# Reading a minibinder interface on EutN

A phenylalanine on a short helix is the landmark of this site on EutN, a bacterial ethanolamine utilization protein. The binder was a 94-residue minibinder. All structures here were modeled, so every effect on binding is a prediction rather than a measurement.

Target sequence: MYLGKVIGNVVCSVKEKVLEGKKLLLVRRLPNGPVVVAIDAVGAGAGETVYVCRGREAAFAFKPEEVPTEATIVAIVDTIERES

Starting binder: GESLLAWARRRGREFGVSDDELLKDGVGGAIFEALIARGNSRVSPNFIVVMFDELASKASSLSPEERRALRRAARELLEVFPDPRLRAALERLQ

The two are predicted to dock like this:
């Protein structure tokens, strides 16, 4: 899993039925990583810091529904304190 | 691949989670603290339950400290998410 910032959403005119009602969000990997598309499991919006799960575990948020995702937003993090 | 537990330990260090937090609660506990117990995380309940069940299925590969942290986390989560799968996973961690 990694932290990212939601920077926008993706509007798709054609979706698989299993993706209906699920948001596709653009997430910039923190601190200076690439932007990825992730399926939202938690109701995240632009400007929020989120945890993204990639790979096999990404589908865990939707079990027992079989969602074909390799990147899922599984948490919204309102504040993270870092110690120096 | 890297196991989920090894990944969680590496990511905790990358986010600046202190060694005291990691040692006290284990890596599993630190993830749950970051997602649940810090008061500002909104987490998918189903993701947590399914992930926890996966970790519990690998209990023999966990240190005693890690198992203790996971048991503590499961008890706390059951107060918020009373899910039978989470209860079953807690029993496997005994």
């Amino acid at each position: 899993m990694y932290l990212g910032k939601v920077i926008g959403n993706v509007v798709c005119s054609v979706k698989e039925k299993v993706l209906e009602g699920k948001k596709l969000l653009l997430v910039r990997r923190l601190p200076n990583g690439p932007v990825v598309v992730a399926i939202d499991a938690v109701g995240a919006g632009a400007g929020e810091t989120v945890y993204v799960c990639r790979g096999r575990e990404a589908a865990f948020a939707f079990k027992p529904e079989e969602v074909p995702t390799e990147a899922t937003i599984v948490a919204i993090v309102d504040t993270i304190e870092r110690e120096s | 691949g890297e196991s989920l537990l090894a990944w969680a330990r590496r990511r905790g260090r990358e986010f600046g989670v202190s060694d005291d937090e990691l040692l006290k609660d284990g890596v599993g506990g630190a993830i749950f603290e970051a997602l649940i117990a810090r008061g500002n995380s909104r987490v998918s309940p189903n993701f947590i339950v399914v992930m926890f069940d996966e970790l519990a299925s690998k209990a023999s590969s966990l240190s005693p400290e890690e198992r203790r942290a996971l048991r503590r986390a499961a008890r706390e989560l059951l107060e918020v998410f009373p899910d039978p799968r989470l209860r079953a996973a807690l029993e496997r961690l005994q």

At the start, the target's Phe60 lay against Phe47, Val50 and Glu54 of the binder's third helix, and Glu54 formed a salt bridge with target Arg56. In the preceding binder loop, Asn40, Arg42 and Ser44 made backbone hydrogen bonds with target Asp78, Ile76 and Val74. Each variant was made from, and compared with, the best binder so far, called the parent sequence.

## The surface around the target's Phe60

The first variant swapped leucine 35 to phenylalanine, phenylalanine 47 to tyrosine and glutamate 54 to glycine, and was disfavored by the calculation. It could not be placed reliably on the target. Glycine cannot form the Arg56 salt bridge and tends to destabilize helices, while tyrosine's hydroxyl may have suited the largely nonpolar target pocket of Met1, Cys53, Phe60, Ala61 and Val74 poorly.

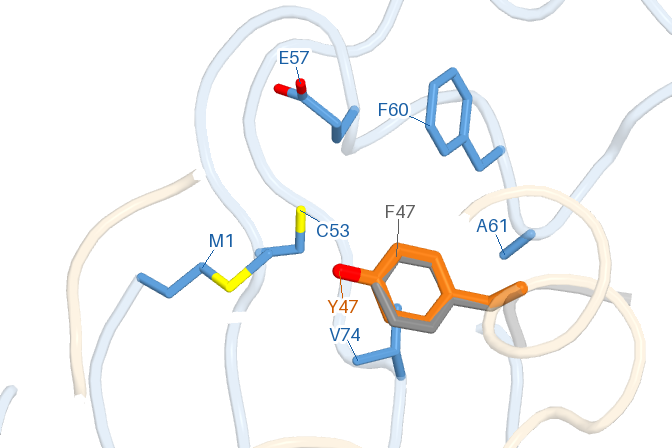
Phenylalanine 47 to tyrosine, with the old side chain gray, the new one orange, and target residues including Cys53, Phe60 and Val74 blue. Here and below, any dashes link polar atoms that lie close in one sampled model; only those that persist from model to model count as bonds in the text.

Glycine 28 to glutamine, valine 50 to asparagine and serine 60 to lysine together made little difference. The binder shifted, but Asn50 kept valine's contacts with target Phe60 and Lys63 and added a hydrogen bond to the Phe60 backbone. That bond may only have repaid the cost of removing water from an amide.

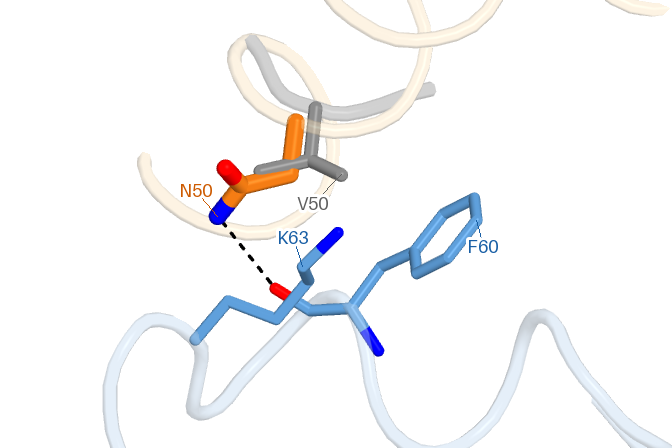
Valine 50 to asparagine, beside target Phe60 and Lys63.

Serine 44 to arginine, phenylalanine 47 to leucine and methionine 51 to phenylalanine were strongly disfavored as a set. No dependable arrangement emerged, so explanations are tentative: leucine may have underfilled the pocket, or arginine crowded the backbone pairing with target Val74.

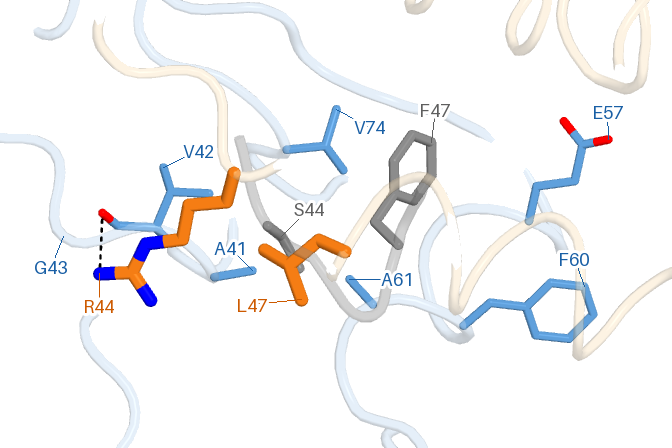
Phenylalanine 47 to leucine and serine 44 to arginine, near target Val42, Phe60 and Val74.

## The target's N-terminus and C-terminal stretch

Swapping tryptophan 7 to leucine, leucine 23 to phenylalanine and methionine 51 to leucine was favored, and this variant became the parent sequence. In a shifted pose, two previously idle positions engaged. Phe23 lay against target Leu3 and Tyr51 and paired its backbone with Met1, while Leu7 reached target Ile80 and Arg82. Leu51 also settled onto target Phe60. Broader nonpolar burial plausibly helped, though no swap was tested alone.

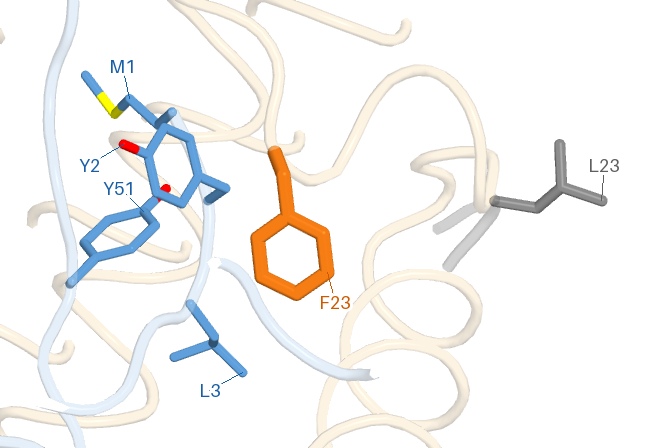
Leucine 23 to phenylalanine near target Met1, Leu3 and Tyr51, with the old binder superimposed on the new pose.

Arginine 10 to glutamine with glycine 39 to threonine came out about level, so the parent sequence stayed. Gln10 removed a positive charge near target Arg82, but Thr39 lost a backbone bond to target Thr79 and only grazed Asp78. These effects may have canceled.

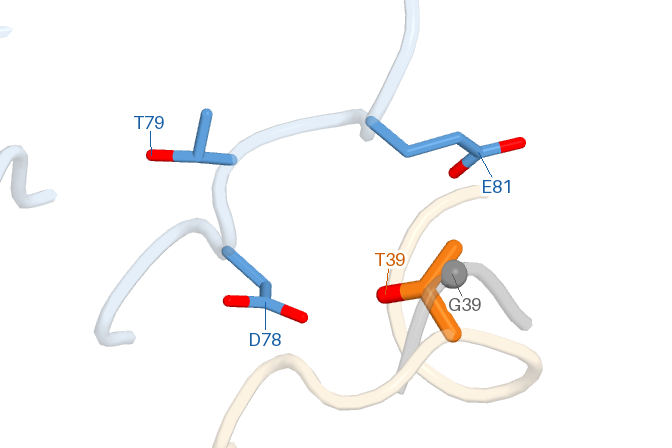
Glycine 39 to threonine, near target Asp78, Thr79 and Glu81.

Phenylalanine 23 to tyrosine and arginine 38 to lysine were jointly neither favored nor disfavored. Tyr23 held target Met1 and Leu3 but released Tyr51, which binder Ile36 picked up. Lys38 gave up the salt bridge to target Glu81, suggesting that this pairing contributed little.

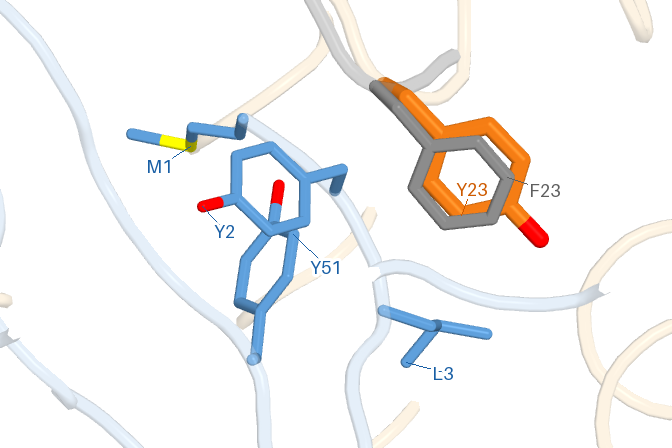
Phenylalanine 23 to tyrosine, beside target Met1, Leu3 and Tyr51.

## The target's helix and neighboring strands

For glutamate 33 to isoleucine with phenylalanine 47 to tryptophan, the calculation favored the variant, and both swaps were carried forward. Trp47 kept the pocket contacts and added a hydrogen bond to the backbone of target Glu57; unlike phenylalanine, tryptophan has a ring NH to donate. Ile33 put a nonpolar side chain in place of a charged one against target Tyr51. Either change could have helped.

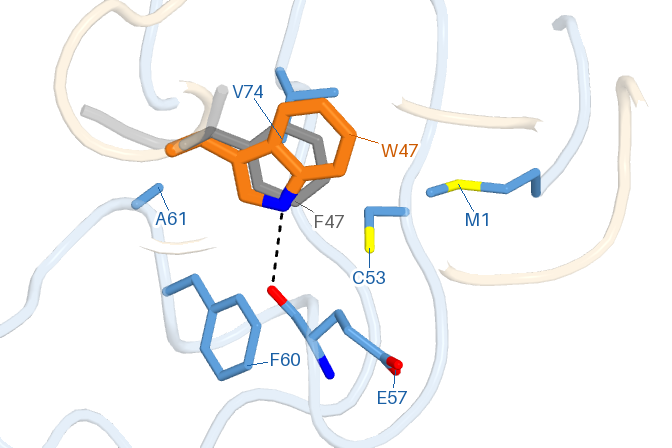
Phenylalanine 47 to tryptophan, among target Cys53, Glu57, Phe60 and Val74.

Arginine 9 to alanine, glycine 39 to alanine and glutamate 54 to aspartate left the prediction essentially unchanged and were not kept. Asp54 came near the like charge of target Glu57 but still reached Arg56 and Phe60, so the shorter acid apparently sufficed.

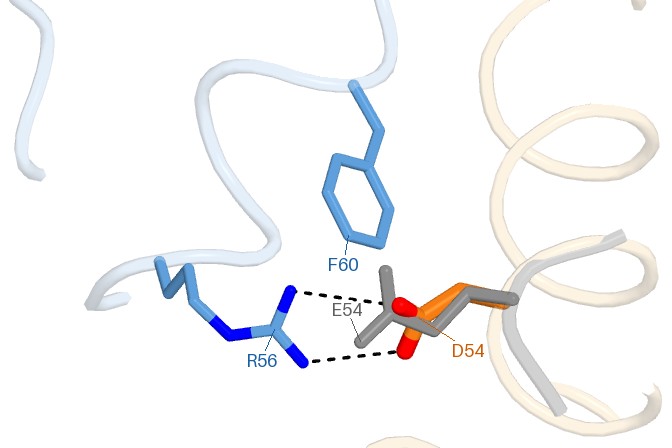
Glutamate 54 to aspartate, beside target Arg56 and Phe60.

The variant with isoleucine 33 to tryptophan and asparagine 40 to isoleucine was heavily disfavored. Trp33 touched target Ala75 as well as Tyr51, but binder Phe23 lost its packing against target Met1 and Leu3, perhaps displaced by the added bulk. Ile40 also lacked asparagine's hydrogen bond to the target's Ile76 backbone.

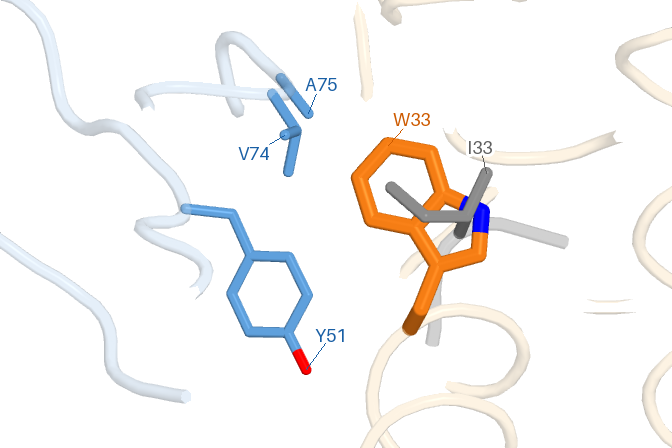
Isoleucine 33 to tryptophan, near target Tyr51, Val74 and Ala75.

Lysine 24 to methionine, asparagine 46 to phenylalanine and glutamate 54 to aspartate were disfavored together. Asn46 had hydrogen-bonded to the backbone of target Phe60, Ala61 and Lys63, whereas Phe46 merely leaned on Lys63. That loss was the likeliest cause, since Asp54 had been tolerated and position 24 hardly met the target.

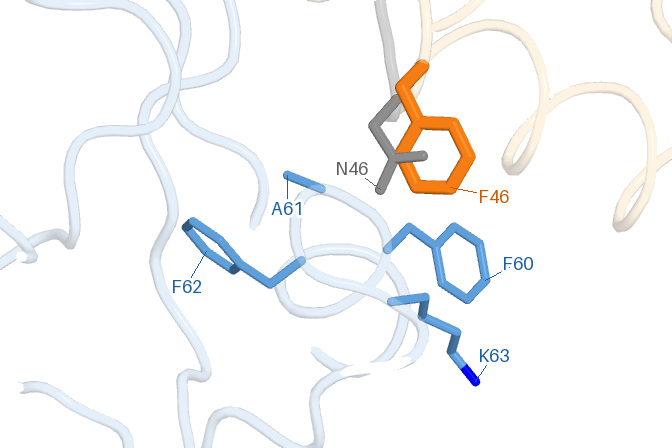
Asparagine 46 to phenylalanine, beside target Phe60 through Lys63.

## Along the target's Val74 to Ile80

Changing asparagine 40 to tyrosine, arginine 42 to asparagine and valine 43 to tryptophan was sharply disfavored. Asn42 kept its backbone pairing with target Ile76, without arginine's salt bridges. Tyr40 lost the hydrogen bond to that same target residue, and binder Leu22 and Phe23 let go of target Tyr51. Two large rings in the loop may have disturbed the wider fit.

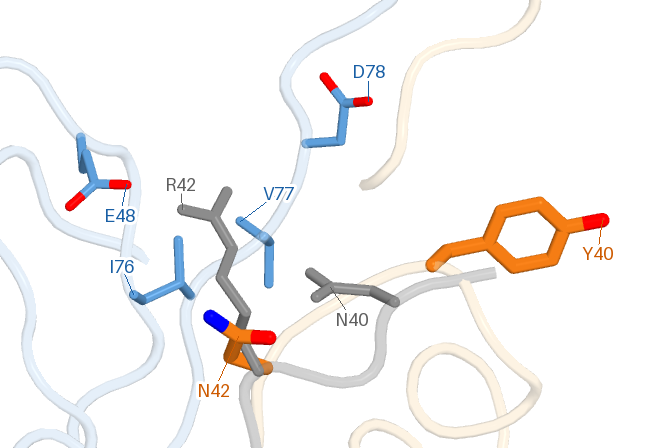
Arginine 42 to asparagine and asparagine 40 to tyrosine, near target Glu48, Ile76 and Asp78.

With leucine 4 to arginine and phenylalanine 32 to isoleucine, the design was disfavored by a wide margin. Phe32 had covered target Leu3, Tyr51 and Val77, but Ile32 only brushed Tyr51. Arg4 left target Ile80 and bonded to the Val77 and Asp78 backbone. The new polar contacts apparently could not replace the lost nonpolar cover.

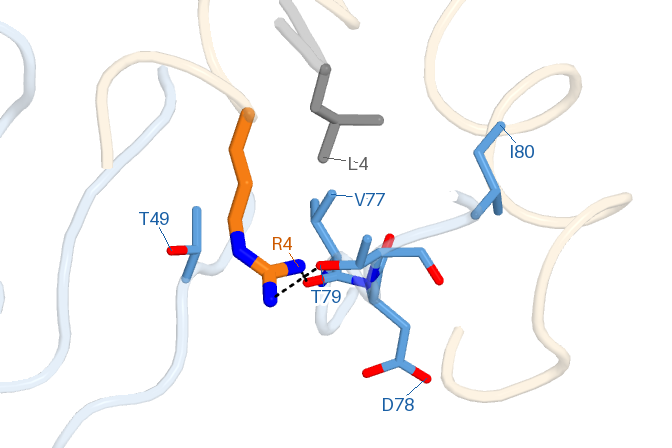
Leucine 4 to arginine, near target Thr49, Val77, Asp78 and Ile80.

Isoleucine 31 to valine, arginine 42 to valine and glutamate 54 to aspartate were favored by the calculation and entered the parent sequence. Binder Val42 kept the backbone bond and packing with target Ile76 while losing the salt bridges to Glu48 and Asp78, which therefore seemed dispensable. Valine's preference for extended backbones may have suited this pairing, although its effect was not isolated. Val31 made no lasting contact, and Asp54 retained target Arg56.

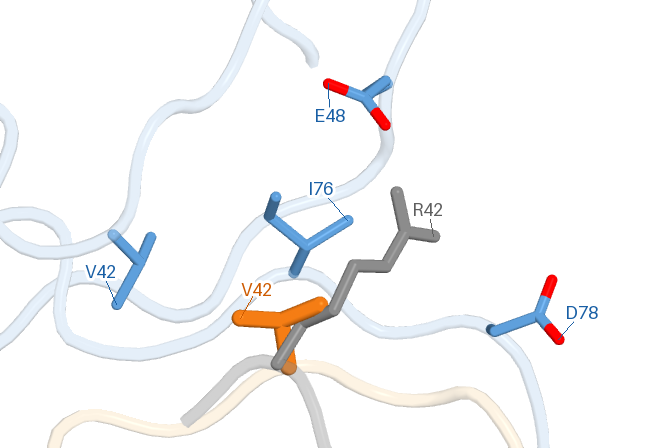
Arginine 42 to valine, near the target's own Val42, Glu48, Ile76 and Asp78.

Glycine 29 to valine, leucine 35 to arginine and asparagine 40 to lysine gave a disfavored variant. Val29 reached target Met1, and Lys40 touched target Asp78 without forming a salt bridge. The binder shifted, and its Leu4 and Leu5 came away from target Leu3, which may have outweighed any gain.

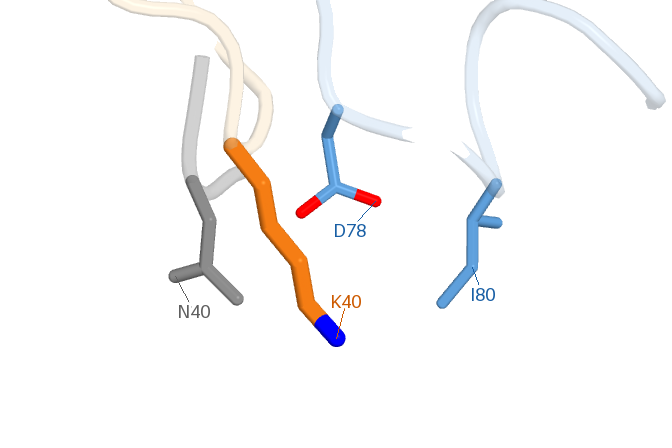
Asparagine 40 to lysine, beside target Asp78 and Ile80.

## The rims near the target's Met1 and Glu81

Given arginine 11 to glutamate, phenylalanine 23 to methionine and valine 42 to tyrosine, the calculation favored the parent sequence. Glu11 lost arginine's contacts with target Ile80 and Glu81. Met23 still touched target Met1 but lost the backbone bond, along with Leu3 and Tyr51. Tyr42 kept its pairing with target Ile76, so the losses at the rims offered a plausible explanation.

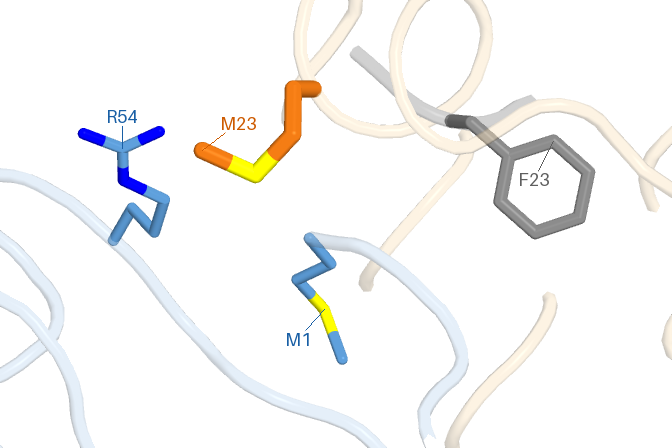
Phenylalanine 23 to methionine near target Met1 and Arg54, with the old binder superimposed on the new pose.

Swapping arginine 11 to tyrosine, leucine 22 to tyrosine and leucine 35 to valine was disfavored. None of the new side chains held a stable contact, whereas Arg11 had engaged target Ile80 and Glu81. Binder Leu4 and Leu5 again left target Leu3, suggesting a less well seated first helix.

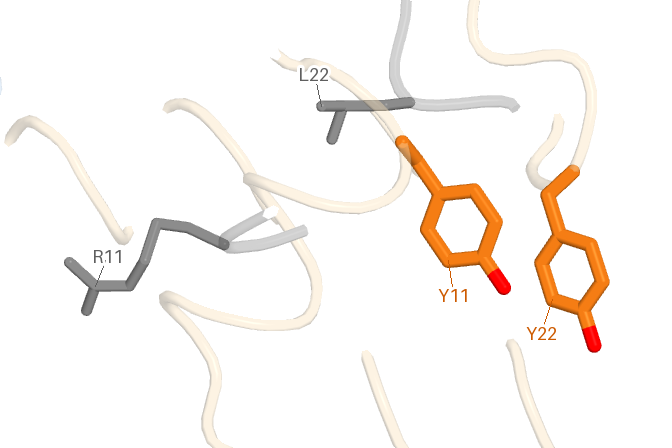
Arginine 11 to tyrosine and leucine 22 to tyrosine, with the old binder superimposed on the new pose and no target residue near enough to draw.

## The whole interface

The best design was the variant that introduced Val31, Val42 and Asp54, having inherited Leu7, Phe23, Ile33, Trp47 and Leu51. It was strongly favored over the start, and its interface was modeled with confidence.

Final binder: GESLLALARRRGREFGVSDDELFKDGVGGAVFIALIARGNSVVSPNWIVVLFDDLASKASSLSPEERRALRRAARELLEVFPDPRLRAALERLQ

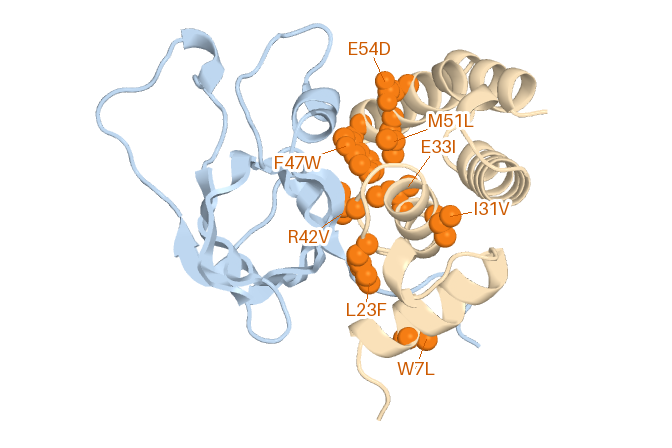
The final complex, with the target pale blue, the binder pale orange and side chains that differ from the start as orange spheres.

The predictions favored a binder that covered two nonpolar patches and paired with the target's backbone between them. Around target Phe60, this meant tryptophan at binder position 47, leucine at 51, a hydrogen-bonding asparagine at 46 and an acid at 54 facing target Arg56. Across target Leu3, Tyr51, Val77 and Ile80, it meant aromatic rings at binder positions 23 and 32 and leucines at 4, 5 and 7, with Arg11 at the rim. Between the patches, binder positions 42 and 44 supplied backbone bonds, and compact valine and serine sufficed.

Disfavored variants put bulky rings at binder position 33 or in the pairing loop, removed the rings at 23, 32 or 47, placed a charge at 4, or replaced Asn46 or Arg11. Because the swaps always came in groups, these are patterns to avoid rather than established effects of single residues.